Side-chain edits in a minibinder against a Clostridiaceae HNH endonuclease

Target, an HNH endonuclease from Clostridiaceae: MYYCEICGKKADIHHIIHRSQGGLDFPLNYKYLCQEHHRGKNGPHKCPEIDLKYKLELQSKLLTLLHKRYYTTQELYSILNITNNSLKRLTKKMKLYKEGYQKDDIIFCLMGDYFYTYEMLEDLKLEHLVLKLSW

Starting binder: MSRAARRRELQRQLAIVEEQLRLKRARVARQAKQGISPRRRRELGALIRKLEAVIRHIRREIRKV

Nothing was measured in a laboratory; all structures and outcomes were computed predictions.

1. The first round combined K to L at position 50 with I to L at position 58, both in binder helix 2. Predicted affinity rose sharply over the starting design, and this variant became the template for further edits. K50 had formed a salt bridge with target E127, whereas L50 lay against target E127, V130 and L131. Position 58 made no lasting contact with either side chain. Covering a largely nonpolar patch with leucine was the likelier source of the gain, although neither edit was tested alone.

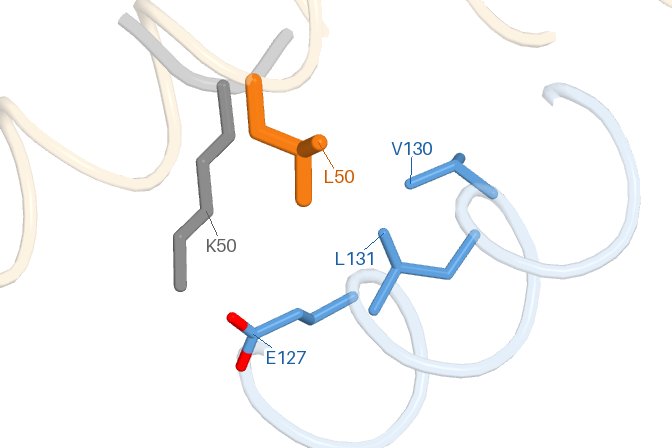
K to L at position 50, with the old side chain in gray, the new one in orange, and target E127, V130 and L131 in blue. Each close-up shows one of several predicted models, with close polar atoms joined by dashes; the text counts only contacts that most of the models share.

2. Modelling V to A at position 17, in helix 1, suggested much poorer binding, and the template was kept. V17 had only grazed target V130 and L133, and alanine had no stable partner. Binder L51 also lost target L126 and V130, and binder H57 lost its hydrogen bond to the backbone of target S134. The valine may therefore have supported the packing around it.

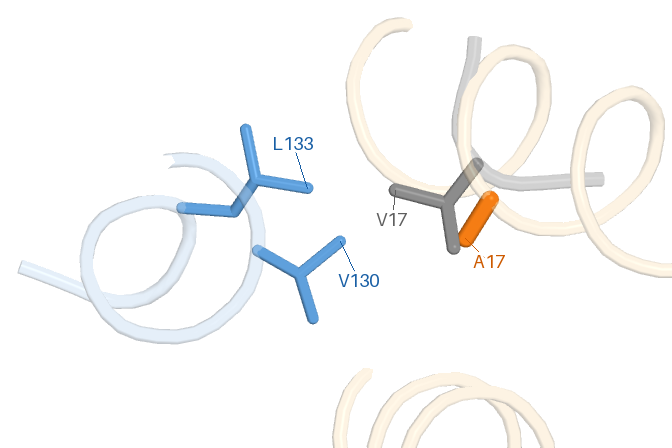
V to A at position 17, beside target V130 and L133.

3. The mutant with L to I at both positions 47 and 50, in helix 2, was expected to bind far less avidly than the template. L47 had rested on target D123 and E127, and L50 on target E127, V130 and L131, but the mutant could not be placed reliably. Isoleucine branches closer to the backbone and suits helices less well than leucine, which may have mattered at either site. Both leucines stayed.

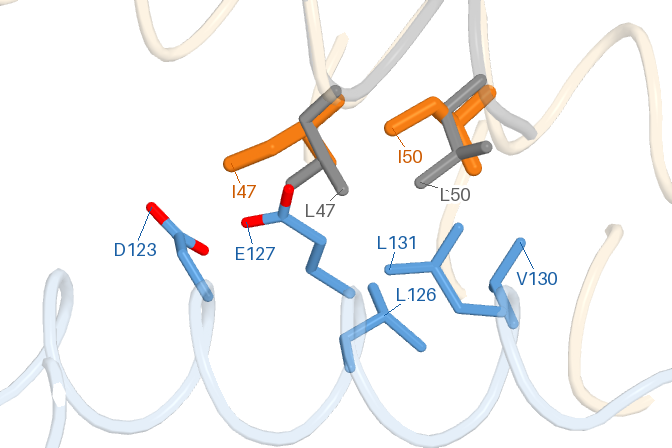
L to I at positions 47 and 50, with target D123, L126, E127, V130 and L131.

4. With E to R at position 43 and H to Y at position 57, both in helix 2, predicted affinity fell steeply, and the pair was dropped. E43 had hydrogen-bonded to target Y114, and H57 to the backbone of target S134. Either edit could have broken a polar anchor, but the modelled complex was too uncertain to show this.

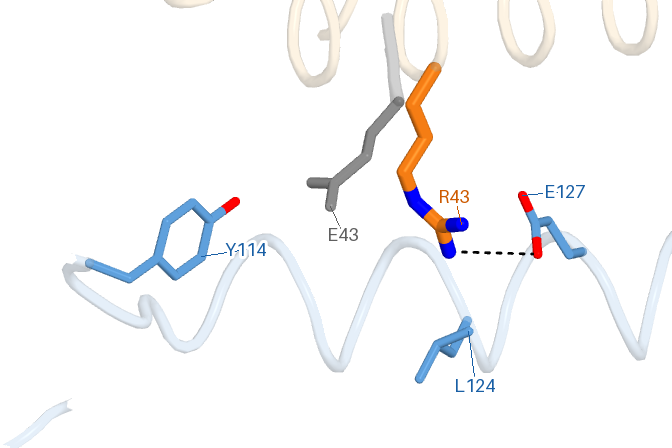
E to R at position 43, near target Y114, L124 and E127.

5. The calculation for R to E at position 39, in helix 2, pointed to much poorer binding, so arginine remained. R39 had lain against target Y114, which glutamate scarcely reached, and neighboring binder R40 lost its salt bridge to target E119. The shorter side chain probably gave up packing while bringing negative charge toward an acidic surface.

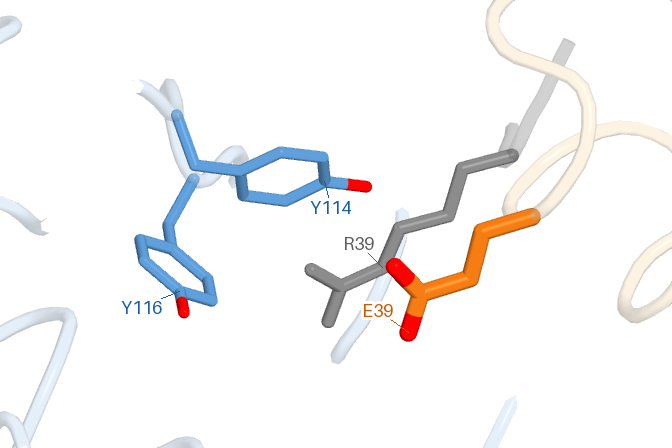
R to E at position 39, with target Y114 and Y116.

6. The mutant with L to Q at position 44, in helix 2, was expected to bind more avidly, and it became the template. L44 had brushed target D123, and Q44 brushed target E119 instead. New salt bridges appeared elsewhere, from binder K24 to target E119 and from binder R27 to target E122. A polar amide may have suited this charged neighborhood better than leucine did.

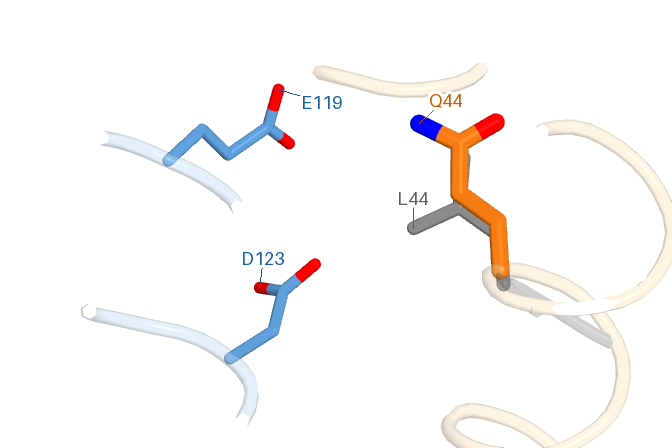
L to Q at position 44, beside target E119 and D123.

7. For L to F at position 47 with L to M at position 50, computed affinity dropped far below the template's, and neither edit was retained. F47 kept target D123 but exchanged E127 for L126, while M50 kept target E127 and V130 but lost L131. Binder L51 also left target V130. Both replacements were hydrophobic, so this stretch of helix 2 seemed sensitive to shape.

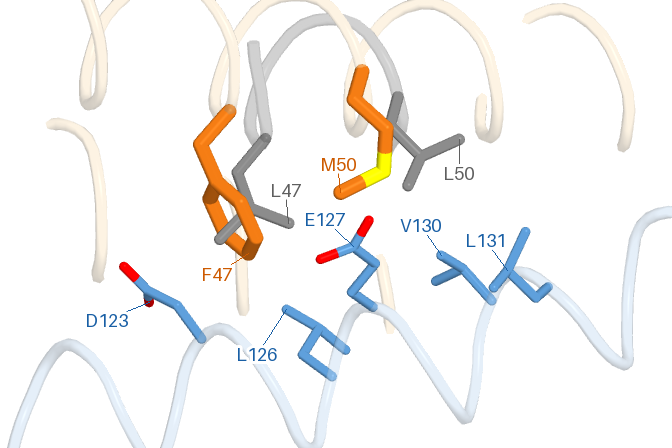
L to F at position 47 and L to M at position 50, with target D123, L126, E127, V130 and L131.

8. Modelling E to K at position 43, in helix 2, indicated poorer binding, and the template stood. The hydrogen bond to target Y114 disappeared, and lysine found no lasting partner, although binder H57 gained contact with target W135. Glutamate can accept a hydrogen bond from a tyrosine hydroxyl, whereas charged lysine and arginine cannot, an explanation also consistent with round 4.

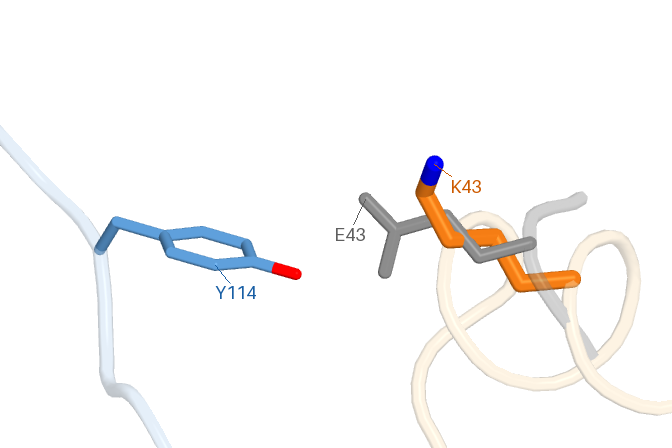
E to K at position 43, beside target Y114.

9. The mutant with K to Y at position 24, in helix 1, was predicted to bind about as well as the template and was not adopted. Lysine's salt bridges to target E119 and D123 gave way to a hydrogen bond and packing with D123. Binder R27 meanwhile traded a bridge to target E122 for one to D123. The gains and losses apparently balanced.

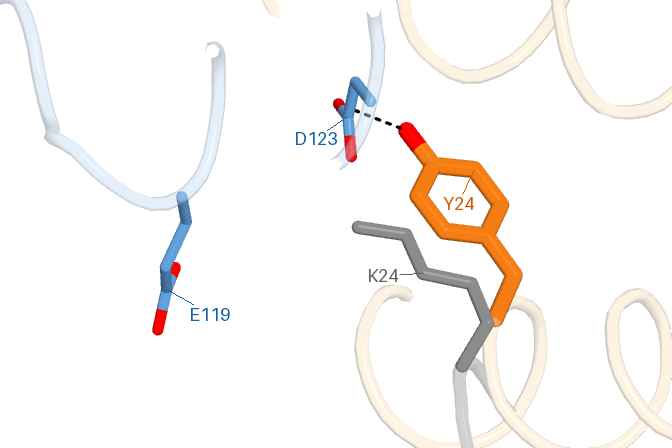
K to Y at position 24, with target E119 and D123.

10. When K to Y at position 24 was joined by R to W at position 40, in helix 2, predicted affinity fell sharply, and the pair was discarded. R40 had formed salt bridges with target E119 and D123 and leaned on target M120; the variant had no dependable bound arrangement. Since the tyrosine alone had been neutral, the bulky, uncharged tryptophan was the probable cause, perhaps aggravated by removing both positive charges together.

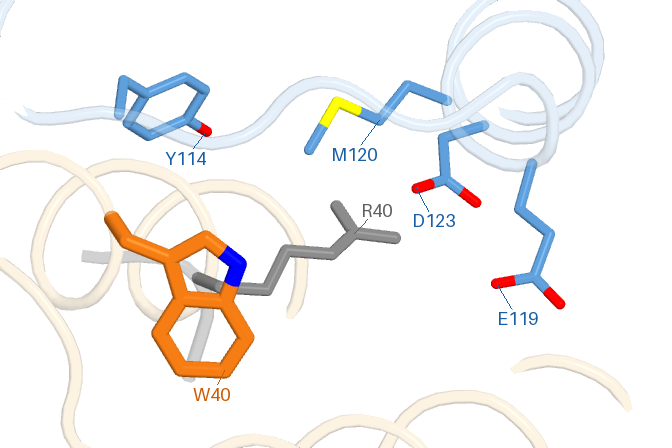
R to W at position 40, among target Y114, E119, M120 and D123.

11. The prediction for L to Q at position 47, in helix 2, was much poorer binding, so leucine was kept. Glutamine hydrogen-bonded to target D123 but gave up leucine's contact with E127. Binder R27, L50 and L51 lost target E122, L131 and V130, respectively, although binder R40 gained target Y114. The new hydrogen bond seemingly could not repay the disrupted packing.

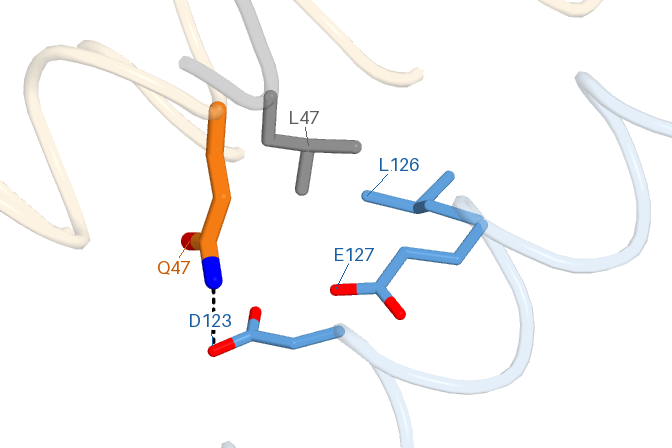
L to Q at position 47, with target D123, L126 and E127.

12. The mutant carrying Q to F at position 13 and Q to I at position 20, both in helix 1, was expected to bind less avidly and was set aside. F13 only skimmed target L133, against which glutamine had rested, while I20 preserved contact with target L126. Binder H57 gained target W135, but binder L47 lost target E127. The effects of the two edits could not be separated.

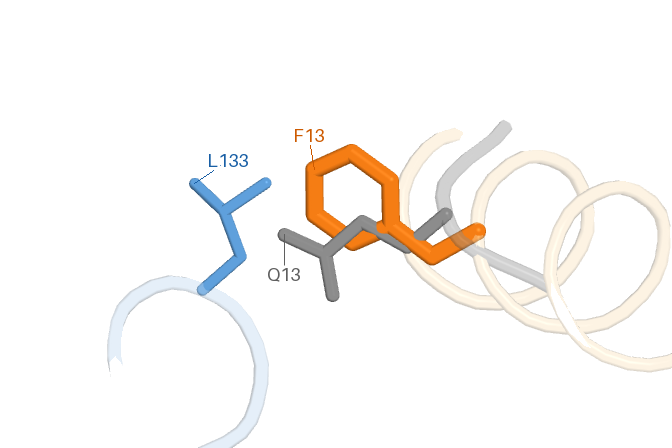
Q to F at position 13, beside target L133.

13. For R to I at position 39, in helix 2, computed affinity declined, and the template was unchanged. Isoleucine retained only a trace of arginine's contact with target Y114. The setback was smaller than with glutamate in round 5, consistent with a cost for losing the long cationic side chain and a further cost for reversing its charge.

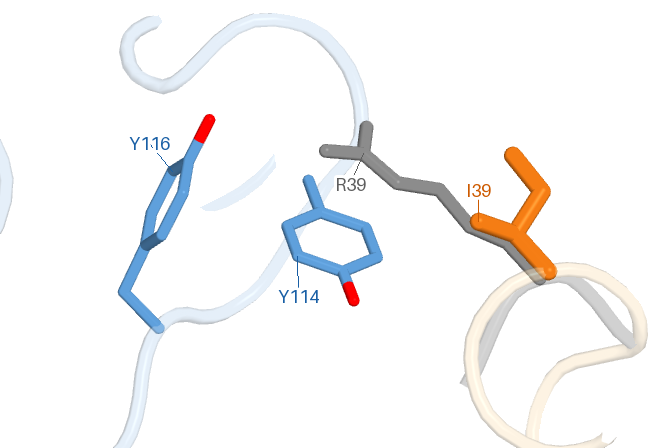
R to I at position 39, with target Y114 and Y116.

14. Modelling L to F at position 51, in helix 2, suggested much weaker binding, and the edit was dropped. Both side chains lay against target L126 and V130, and the only loss was the salt bridge from binder R27 to target E122. The ring may have fitted awkwardly, but the contacts did not explain so large an effect.

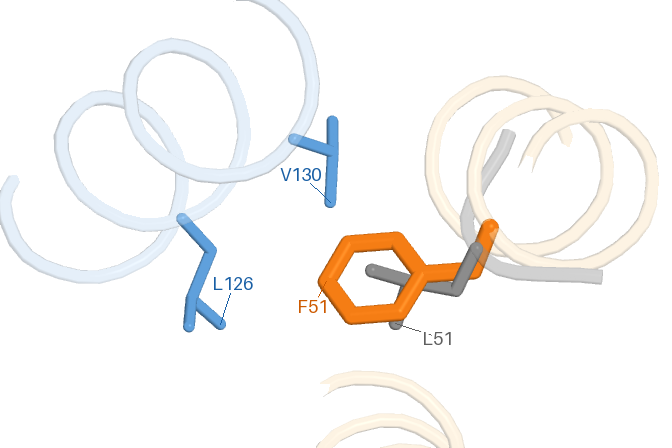
L to F at position 51, beside target L126 and V130.

15. The mutant with Q to M at position 20, in helix 1, was predicted to bind less tightly than the template, so glutamine stayed. Methionine kept target L126 and added L129, and binder H57 reached target W135. However, binder L50 lost target V130, and binder L51 lost target L126. Extra contact on one helix may have come at the other's expense.

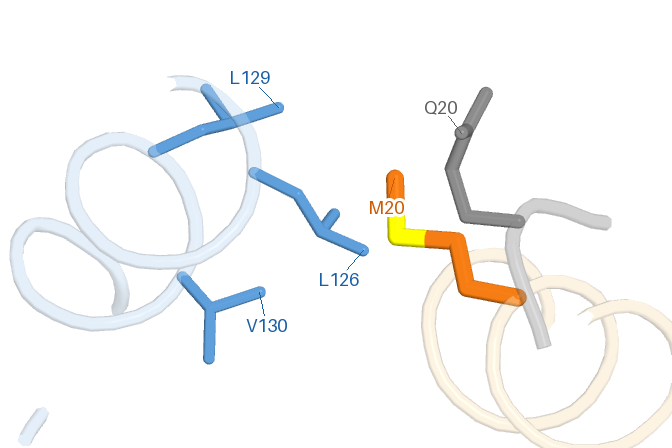
Q to M at position 20, with target L126, L129 and V130.

16. With R to D at position 40 and V to M at position 54, both in helix 2, predicted affinity fell, and neither was carried forward. D40 abandoned arginine's partners, target E119, M120 and D123, and hydrogen-bonded to target Y114, which lost its bond to binder E43. M54 extended beyond target V130 to L133, S134 and W135, while binder L51 lost V130. Charge reversal beside the target's acids was a plausible cause, though it was not isolated.

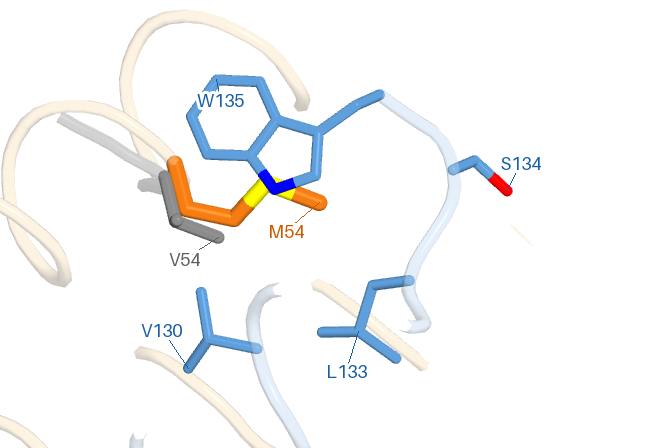
V to M at position 54, with target V130, L133, S134 and W135.

17. The calculation for Q to R at position 13, in helix 1, suggested better binding, and the edit entered the template. Arginine preserved glutamine's packing against target L133 and added hydrogen bonds to the backbone of target L133 and W135. Binder I16 also gained L133, although binder L50 lost target V130 and binder L51 lost target L126. A long hydrogen-bond donor probably suited the exposed backbone oxygens at the end of the target chain.

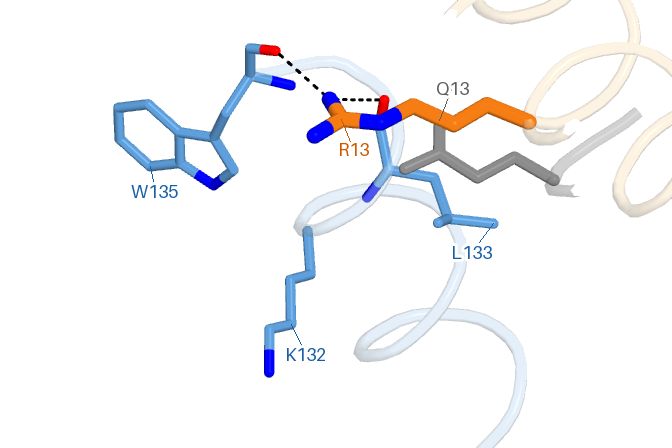
Q to R at position 13, with target K132, L133 and W135.

The best design of the series carried R13, Q44, L50 and L58. Its interface was modelled with confidence, and it was predicted to bind far better than the start.

Final binder: MSRAARRRELQRRLAIVEEQLRLKRARVARQAKQGISPRRRREQGALIRLLEAVIRHLRREIRKV

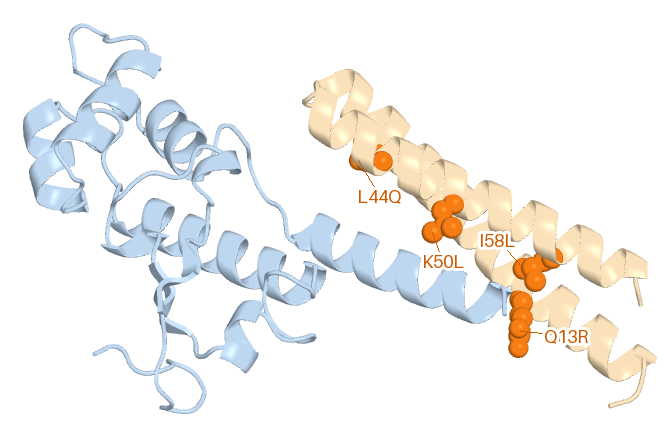
The final complex, with the target in pale blue, the binder in pale orange, and side chains differing from the start as orange spheres.

The predictions favored a binder that met the target's acidic E119 and D123 with positive charge, supplied by K24, R27 and R40, with polar Q44 nearby. Tyrosine was tolerated at position 24, but both variants that replaced R40 fared worse. Along the target helix from D123 to L131, they favored aliphatic packing from binder L47, L50, L51 and V54, supported by V17. At the edges, target Y114 was best served by binder R39 and E43, and the target's terminal backbone by hydrogen bonds from binder R13 and H57.

The single edits that the predictions disfavored were shrinking V17, making position 47 polar, enlarging L51 to an aromatic ring, replacing Q20 with methionine, removing arginine from position 39 and reversing the charge at position 43. Paired replacements of L47 and L50 also fared poorly, even with other hydrophobic residues. Overall, predicted binding appeared to depend more on matching local shape and charge than on reaching additional target residues.